Antibody variants against a Cro/Cl family transcriptional regulator

The target is a Cro/Cl family transcriptional regulator: MTEEQKPLEALSKAIKAAGSPTELARAVGVTPQNIFNWKRRGIPPEKVPAVVRACGGVVQGYELRPDLPELFPAPNKAA

The starting antibody Fv, with heavy (HC) and light (LC) chains each numbered sequentially: VH: QVQLVQSGAEVKKPGASVKVSCKASGYTFTEYFINWVRQAPGQGLEWMGDIDPENGNTQYDKKFQGRVTMTRDTSISTAYMELSRLRSDDTAVYYCARSPKGYSSKPGLDVWGQGTTVTVSS VL: DIQMTQSPSFLSASVGDRVTITCRASQGVANRLAWYQQKPEKAPKRLIYAASSLDSGVPSRFSGSGSGTEFTLTISSLQPEDFATYYCQQYLFTPTTFGQGTKLEIK

This is the structural model for those sequences.
């Protein structure tokens, strides 16, 4: 699994948990086109918490944006 | 060799439009965003927006929203930027530059076109 | 929008000098910061990405450091070809924004 595939799978899981791209978009306050564009642009960091809430925590911030560990640290950080 | 080649200099009157082209070569055109950045004489760099060449999706800086249109033609690996209702403070060098898609480890604008000077004068 | 402020705006230095340019973001941008060099009549060229990663082909005398809101570009021993204008850019938030530039001139 490549580093590009993991965030895309996390986004797909969030969409499925919300019901559809349209439902996720409504819950986050964006358009369905924004959701589709996130596949190529990444989820904006400021929208990550809303996506986590909208999917009921099925995926977490560190899964949606693993490239931003300063903002979304993984839960097993020992320090 | 990766290259972005832009169309030639333009002189326009206020109220006109200008369309600048940016032809890509040496890489798969749809794998990178094309960004447009301008630079007024003696000034710094100003991002105008970008386009995803794969699907045509754009995002624009709010400063240019309503006046700028970014398009592409994938059959000739060419991106376009059109700026309408020109005024004298639109005089600048306009650059295209590519950026990686997704969560690439090499973000930013790695390859730039040579620039297109647009002069807006009465 | 994220304001990027460079200092100094202008710097005069001699060949062989160590030069430091700073860039400050109006809010944290993590390590999503790039540095560009621009010579007169030329397009900018990326030197550094991710705050500290050198682009391929860039001489090792260039280095970048910082995270969050404070970043530096250092040239350890200035060469004649390094006289140019330098820009920082944050690319975490849209719109991506540049610093106002630092013009580095020969003394």
């Amino acid at each position: 699994m490549t580093e590009e595939q993991k965030p895309l799978e996390a986004l797909s899981k969030a969409i499925k948990a919300a019901g559809s791209p349209t439902e996720l978009a409504r819950a986050v306050g964006v358009t369905p086109q924004n959701i589709f564009n996130w596949k190529r642009r990444g989820i904006p960091p400021e929208k990550v918490p809303a996506v986590v809430r909208a999917c009921g925590g099925v995926v977490q911030g560190y899964e949606l944006r693993p490239d931003l560990p300063e903002l979304f640290p993984a839960p097993n950080k020992a320090a | 060799q990766v290259q972005l080649v832009q169309s030639g200099a333009e002189v326009k009157k206020p109220g006109a439009s200008v369309k600048v082209s940016c032809k890509a070569s040496g890489y798969t055109f749809t794998e990178y965003f094309i960004n447009w950045v301008r630079q007024a004489p003696g000034q710094g760099l100003e991002w105008m927006g970008d386009i995803d060449p794969e699907n045509g999706n754009t995002q624009y800086d709010k400063k240019f929203q309503g006046r700028v249109t970014m398009t592409r033609d994938t059959s000739i690996s060419t991106a376009y930027m059109e700026l309408s209702r020109l005024r004298s403070d639109d005089t600048a060098v306009y650059y295209c530059a590519r950026s990686p898609k997704g969560y690439s480890s090499k973000p930013g604008l790695d390859v730039w076109g040579q620039g297109t000077t647009v002069t807006v004068s009465s | 929008d994220i304001q990027m402020t460079q200092s100094p705006s202008f710097l005069s230095a001699s060949v062989g000098d160590r030069v430091t340019i700073t860039c400050r973001a109006s809010q944290g941008v993590a390590n999503r910061l790039a540095w560009y060099q621009q010579k007169p009549e030329k397009a900018p060229k990326r030197l550094i990405y991710a705050a500290s990663s050198l682009d391929s082909g860039v001489p090792s005398r260039f280095s970048g450091s910082g995270s969050g809101t404070e970043f530096t570009l250092t040239i350890s021993s200035l060469q004649p070809e390094d006289f140019a204008t330098y820009y920082c850019q944050q690319y975490l938030f849209t719109p991506t924004t540049f610093g106002q530039g630092t013009k580095l001139e020969i003394k």

All structures and binding changes described here are computational predictions, not measurements.

LC Phe93, in CDR-L3, rests against target Pro45. What does adding a hydroxyl through LC F93Y do?

Result: The mutation is expected to enhance affinity, and this variant becomes the current lead. Tyrosine keeps the Pro45 contact, while HC Phe33 loses its packing against target Arg40. These contacts do not explain the gain.

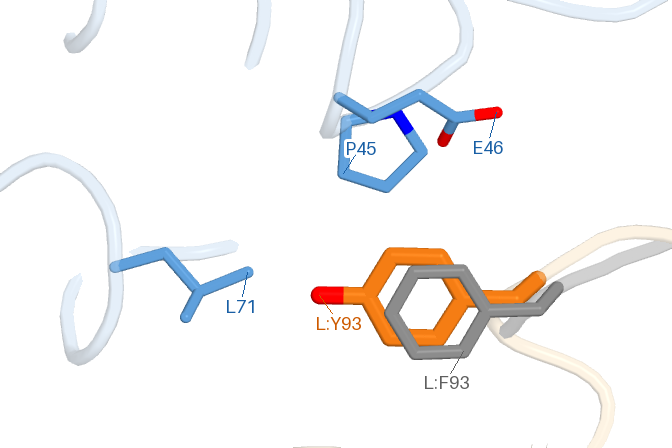
LC F93Y near target Pro45, Glu46 and Leu71, with the old side chain gray, the new one orange and target residues blue. Here and below, any dashes link polar atoms that lie close in one sampled model; the text goes by what most predictions agree on, which may be fewer bonds.

HC Asp50, in CDR-H2, forms a salt bridge with target Arg41. How does HC D50A fare?

Result: It is a much poorer predicted binder than the current lead, and cannot be placed reliably on the target. Alanine has no charge to offer Arg41, so losing the salt bridge is the likely cause.

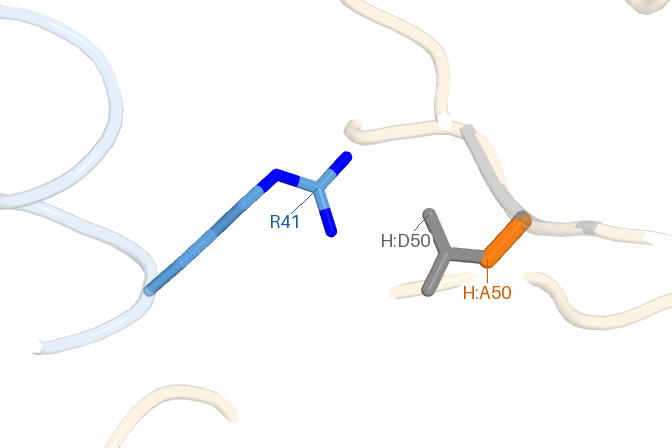
HC D50A, overlaid on the earlier design's pose, with target Arg41.

HC Tyr103, in CDR-H3, makes a backbone hydrogen bond to target Glu4 and lies against Pro7, Gly42 and Arg65. LC Arg32, in CDR-L1, pairs with target Asp67, touches Leu68 and sits near the like-charged Arg65. What follows from HC Y103F with LC R32Y?

Result: The modelled interaction gets weaker. HC Phe103 keeps the packing but meets target Glu4 without the hydrogen bond. LC Tyr32 touches target Leu68 and Glu70 and cannot form the salt bridge. Either lost polar contact could be responsible.

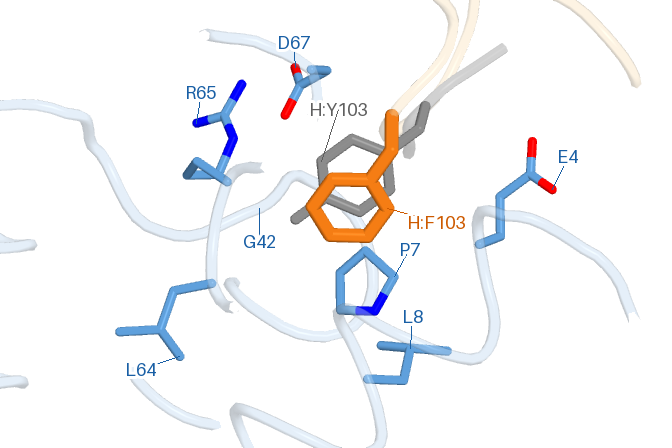
HC Y103F among target Glu4, Pro7, Gly42 and Arg65.

In CDR-H2, HC Asn57 hydrogen-bonds to target Asn37 and Arg41, while HC Thr58 only grazes Arg41. What is the effect of HC N57S/T58Y?

Result: This pair is expected to reduce affinity. The serine hardly reaches either former partner, and the tyrosine adds no real contact. Serine is probably too short to keep the hydrogen bonds, though its effect is not isolated.

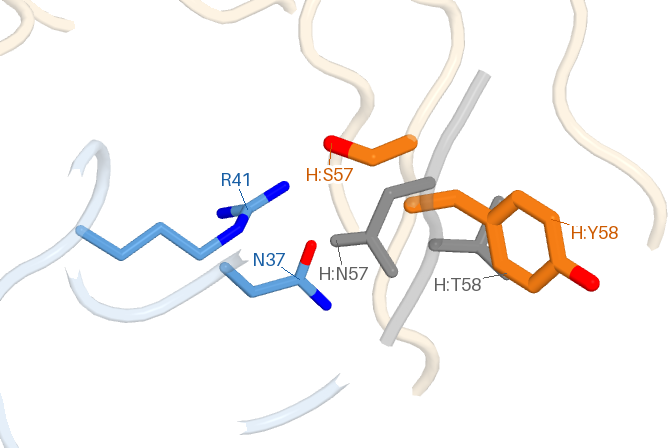
HC N57S/T58Y beside target Asn37 and Arg41.

In the same loop, HC Glu54 forms a salt bridge with target Arg40, and HC Asn55 brushes target Phe36, Asn37 and Arg40. How does HC E54D/N55D compare with the current lead?

Result: Predicted binding is about the same, so neither mutation is kept. HC Asp54 preserves the salt bridge, and HC Asp55 finds no stable partner. HC Phe33 regains target Arg40, and LC Tyr93 picks up target Glu46. The acid at HC position 54 seems able to work at either length.

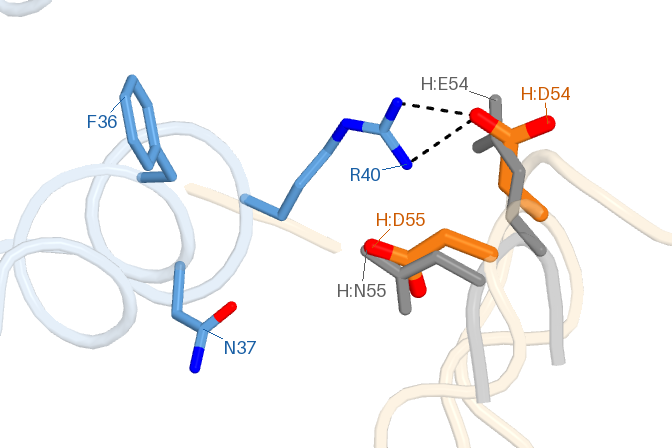
HC E54D/N55D with target Phe36, Asn37 and Arg40.

HC Thr58 makes only glancing contact with target Arg41. What does HC T58N do?

Result: The modelled interaction is essentially unchanged, and the current lead stays. Asparagine is just as marginal a neighbour of Arg41, suggesting that this side chain contributes little.

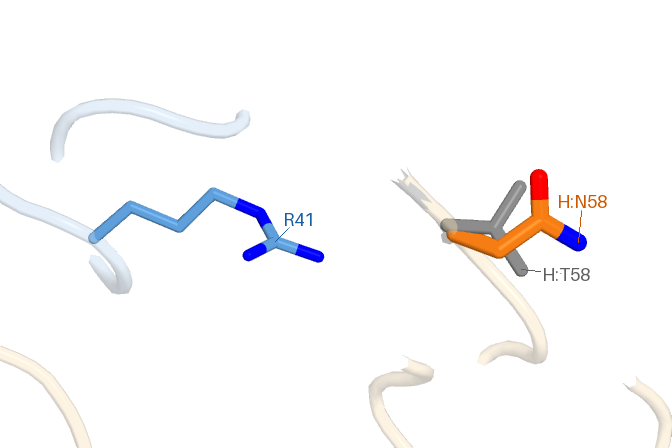
HC T58N next to target Arg41.

HC Tyr103 contacts target Glu4, Pro7, Gly42 and Arg65, and LC Tyr93 rests on target Pro45. What happens with HC Y103V and LC R93Y?

Result: The variant is a better predicted binder and becomes the current lead. HC Val103 makes backbone hydrogen bonds to target Glu4 and Arg65 and fits against Glu4, Pro7, Leu8 and Lys39. LC Arg93 forms a salt bridge with target Glu46. In CDR-H3, HC Gly102 gains a backbone bond to target Gly42, HC Ser104 meets target Asp67, and HC Ser105 hydrogen-bonds to target Arg65. LC Arg32 no longer crowds that arginine, but loses its packing against Asp67. The compact valine may let CDR-H3 settle closer, although this variant alone cannot apportion the credit.

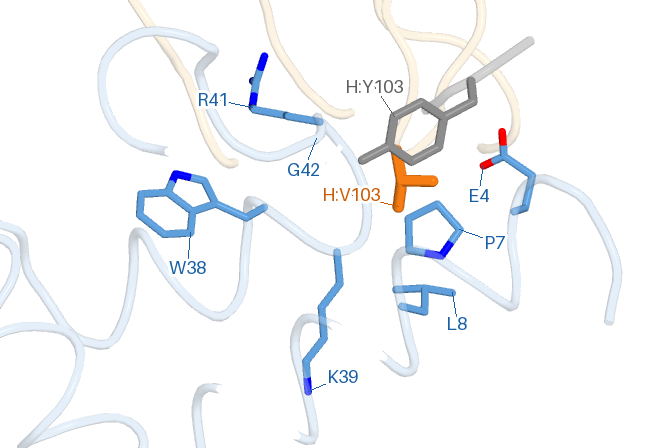
HC Y103V, with the old binder overlaid on the new pose, among target Glu4, Pro7, Leu8 and Lys39.

LC Ala30, in CDR-L1, just reaches target Glu70, and LC Leu92, in CDR-L3, sits against target Pro45 and Leu68. How does LC A30I/L92I fare?

Result: Predicted affinity falls sharply, and no dependable binding pose emerges. Isoleucine branches closer to the backbone than leucine and may fit the nonpolar patch badly, or the added bulk at LC position 30 may interfere.

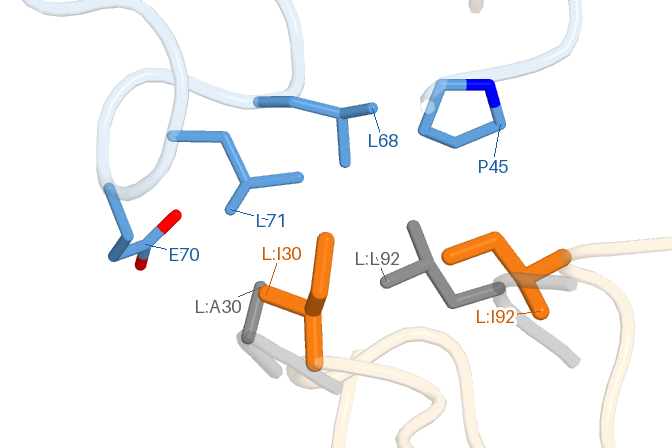
LC A30I/L92I with target Pro45, Leu68, Glu70 and Leu71.

HC Asn57 now touches target Asn37 and hydrogen-bonds to Arg41. HC Ser105 hydrogen-bonds to target Arg65 and makes a backbone bond to Asp67. What does HC N57D/S105E do?

Result: The modelled interaction gets much weaker, despite new salt bridges from HC Asp57 to target Arg41 and from HC Asp52 to target Arg40. HC Glu105 lies near target Glu3, and LC Arg32 again approaches target Arg65. CDR-H3 loses its backbone bond to target Gly42 and its packing against Leu8 and Lys39. Charge repulsion and a loosened loop plausibly outweigh the new pairs.

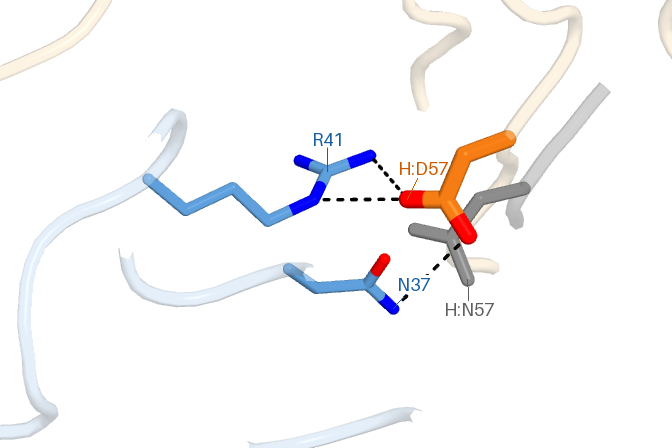
HC N57D beside target Asn37 and Arg41.

HC Asn57 contacts target Asn37 and Arg41, while LC Arg93 pairs with target Glu46. What comes of HC N57L with LC R93Y?

Result: Together they are expected to enhance affinity, and both pass into the current lead. HC Leu57 lies against target Gln33 and Phe36, and LC Tyr93 returns to target Pro45. HC Val103 trades target Lys39 for Gly42, CDR-H3 loses backbone bonds to target Gly42 and Asp67, and LC Arg32 nears target Arg65. Nonpolar packing on the target's helices may more than repay the lost polar contacts, but neither mutation is tested alone.

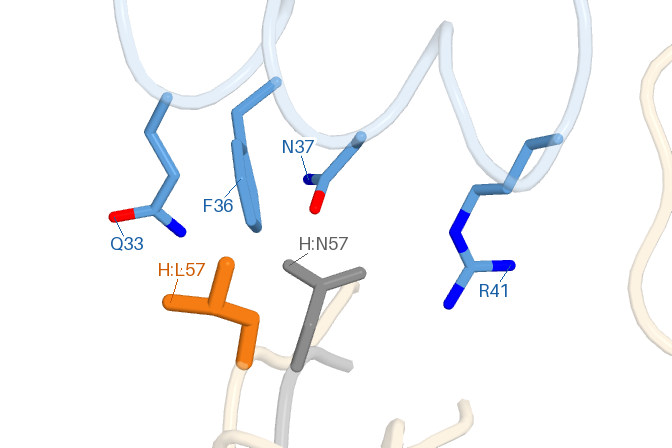
HC N57L with target Gln33, Phe36, Asn37 and Arg41.

HC Phe33, in CDR-H1, lies against target Arg40 and Arg41. What does HC F33Y change?

Result: It gives a far poorer predicted binder. Tyrosine retains only Arg41. HC Gly102 loses its backbone bond to target Arg40, and HC Val103 loses its bond to target Glu4 and its packing against Pro7. There may be no room for the hydroxyl without displacing CDR-H3.

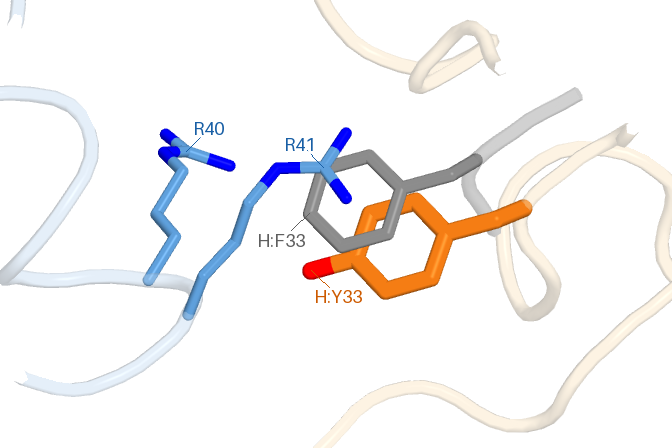
HC F33Y beside target Arg40 and Arg41.

HC Gly102 bonds backbone to backbone with target Arg40, and HC Phe33 touches both target Arg40 and Arg41. How does HC F33T/G102N fare?

Result: A large drop in affinity is predicted. The threonine scarcely reaches target Arg41, and the asparagine only skims target Glu4 and Arg40. HC Gln59 loses target Arg41, and HC Val103 loses its bond to target Glu4 and its Pro7 contact. Removing the ring, restricting the flexible glycine position, or both could unseat the loops.

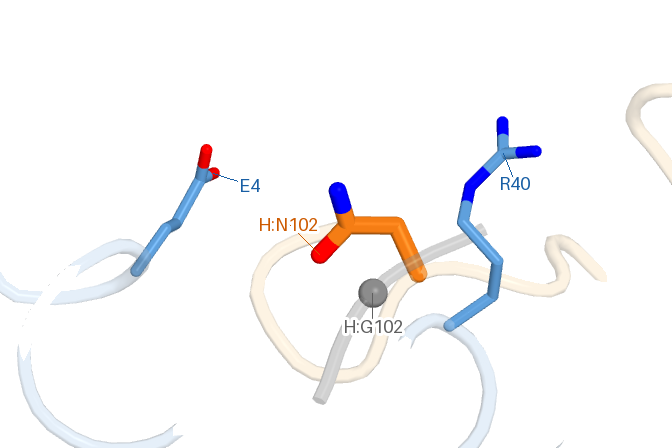
HC G102N with target Glu4 and Arg40.

LC Arg32 pairs with target Asp67 close to Arg65, and HC Phe33 rests on target Arg40 and Arg41. What is the effect of HC F33L with LC R32I?

Result: The modelled interaction becomes far weaker, with a pose too uncertain to assign contacts. Leucine lacks the flat aromatic face that suits arginine, and isoleucine cannot form a salt bridge, so either change could be costly.

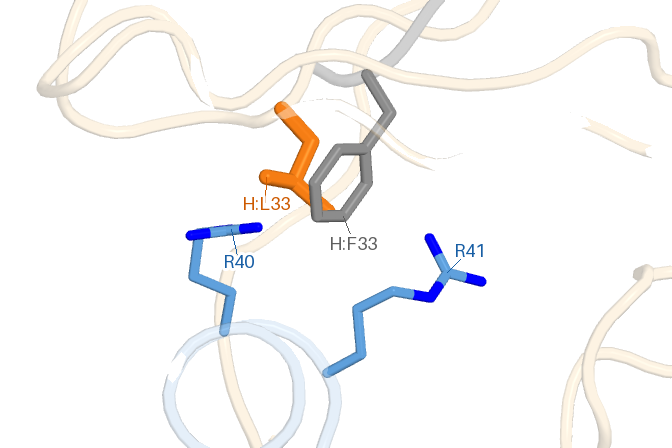
HC F33L next to target Arg40 and Arg41.

HC Val103 makes backbone bonds to target Glu4 and Arg65 and fits against Glu4, Pro7, Leu8 and Gly42. What does HC V103Y do by itself?

Result: It is expected to reduce affinity greatly. Tyrosine contacts target Pro7, Leu8, Gly42 and Arg65, but the backbone bonds disappear. So do the bond from HC Ser105 to target Arg65 and a salt bridge from HC Lys106 to target Glu4. This isolates the advantage of valine, which probably comes from letting the loop's polar groups reach the target.

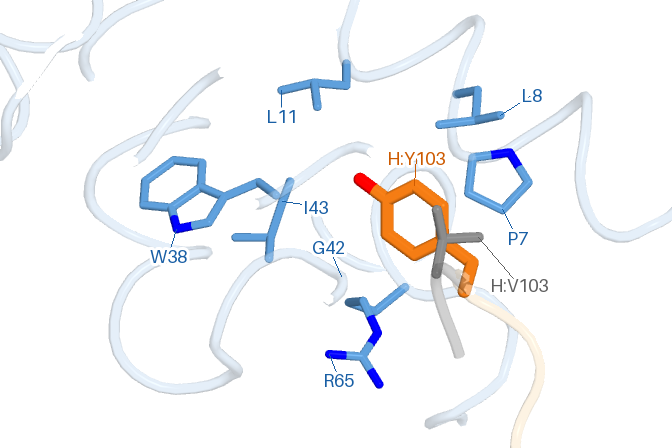
HC V103Y among target Pro7, Leu8, Gly42 and Arg65.

With HC Val103 bonded to target Glu4 and Arg65, and LC Arg32 paired with target Asp67, how does HC V103Y with LC R32Y compare?

Result: This is a much poorer predicted binder than the current lead. HC Tyr103 hydrogen-bonds to the backbone of target Ile43, while LC Tyr32 bonds to target Asp67 and touches Leu68. However, HC Ser104, Ser105 and Lys106 lose their respective contacts with target Asp67, Arg65 and Glu4. The new bonds apparently cannot offset the disturbance to CDR-H3.

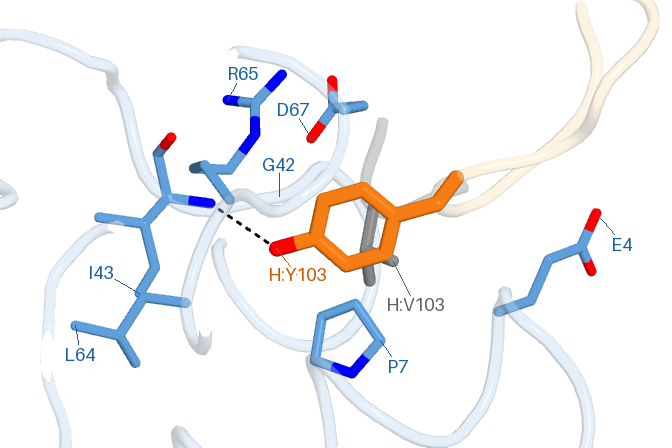
HC V103Y with target Glu4, Pro7, Gly42, Ile43 and Arg65.

HC Ser104 hydrogen-bonds to target Glu4 and sits against Asp67. What happens with HC S104K?

Result: Predicted affinity drops steeply, and the binder's placement is uncertain. Although lysine complements the nearby acids in charge, it may be too long for the space that serine occupies.

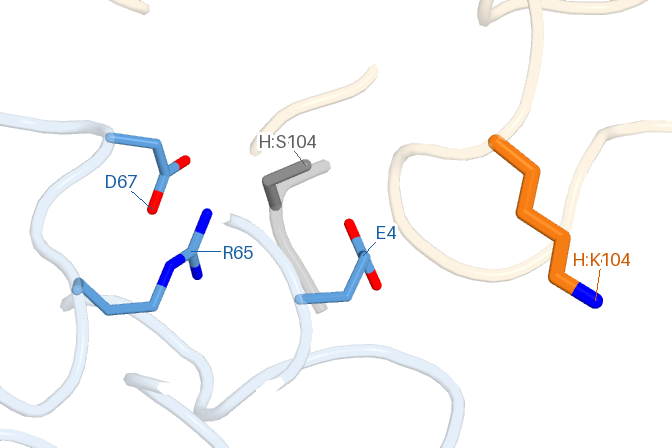
HC S104K, overlaid on the earlier design's pose, with target Glu4, Arg65 and Asp67.

HC Val103 and Ser104 both bond to target Glu4, and between them touch Pro7, Leu8, Gly42 and Asp67. What does HC V103Y/S104Y do?

Result: The modelled interaction weakens greatly. HC Tyr103 bonds to the backbone of target Leu64. HC Tyr104 bonds to that of target Glu3 and spreads across Glu4, Pro7, Pro66 and Asp67. The original bonds to Glu4 are gone, suggesting that broad contact is no substitute for the smaller residues' fit.

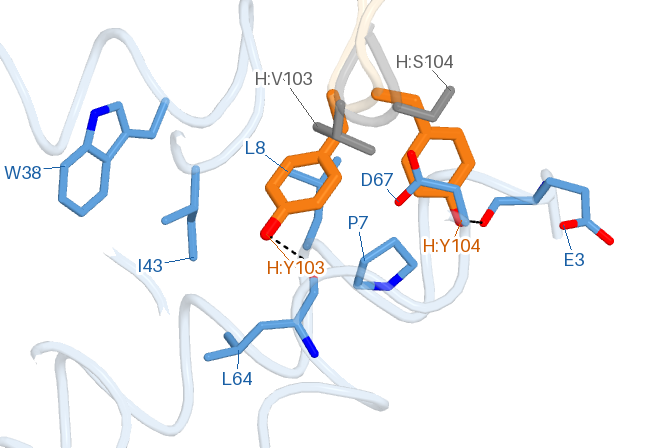
HC V103Y/S104Y among target Glu3, Pro7, Leu8, Leu64 and Asp67.

How does HC V103F/S104F fare, replacing the same two partners of target Glu4 with nonpolar rings?

Result: The pair is expected to reduce affinity markedly. HC Phe103 covers much the same surface as valine, and HC Phe104 touches target Glu3, Glu4, Pro7, Pro66 and Asp67, but neither hydrogen-bonds to the target. HC Ser105 and Lys106 lose their polar links to target Arg65 and Glu4. Since both kinds of ring fare badly, bulk is a likelier cause than the hydroxyl.

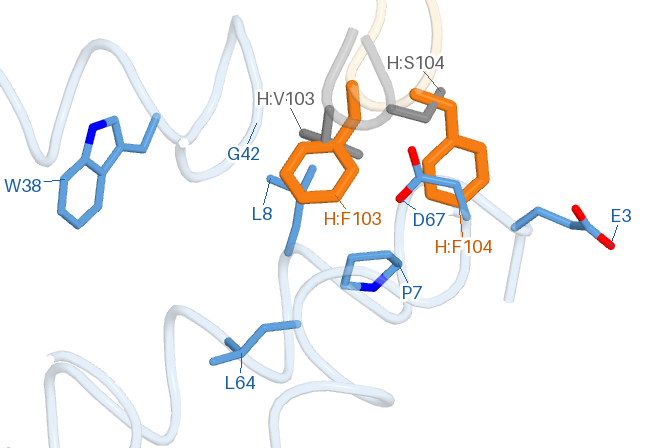
HC V103F/S104F among target Glu3, Pro7, Leu8, Gly42 and Asp67.

The best design overall carries HC N57L/Y103V and LC F93Y, and is a far better predicted binder than the start, with a confidently modelled interface: VH: QVQLVQSGAEVKKPGASVKVSCKASGYTFTEYFINWVRQAPGQGLEWMGDIDPENGLTQYDKKFQGRVTMTRDTSISTAYMELSRLRSDDTAVYYCARSPKGVSSKPGLDVWGQGTTVTVSS VL: DIQMTQSPSFLSASVGDRVTITCRASQGVANRLAWYQQKPEKAPKRLIYAASSLDSGVPSRFSGSGSGTEFTLTISSLQPEDFATYYCQQYLYTPTTFGQGTKLEIK

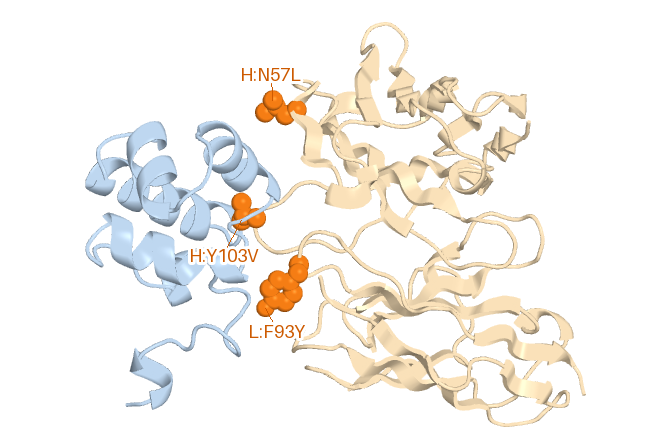
The final complex, with the target pale blue, the binder pale orange and side chains that differ from the start as orange spheres.

The predictions favor a binder that surrounds target Arg40 and Arg41 with the ring of HC Phe33, acids at HC positions 50, 52 and 54, and the backbone of HC Gly102. They also favor small side chains at HC Val103, Ser104 and Ser105, which engage target Glu4, Arg65 and Asp67, with HC Lys106 pairing with Glu4. Nonpolar packing completes the preferred interface: HC Leu57 against target Gln33 and Phe36, and LC Leu92 and Tyr93 around target Pro45. LC Arg32 supplies a salt bridge to target Asp67.

The predictions disfavor removing the acid at HC position 50, replacing HC Phe33 even with tyrosine, and putting bulky side chains at HC positions 103 and 104. Paired mutations also suggest caution about an acid at HC position 105 and about replacing LC Arg32 or Leu92.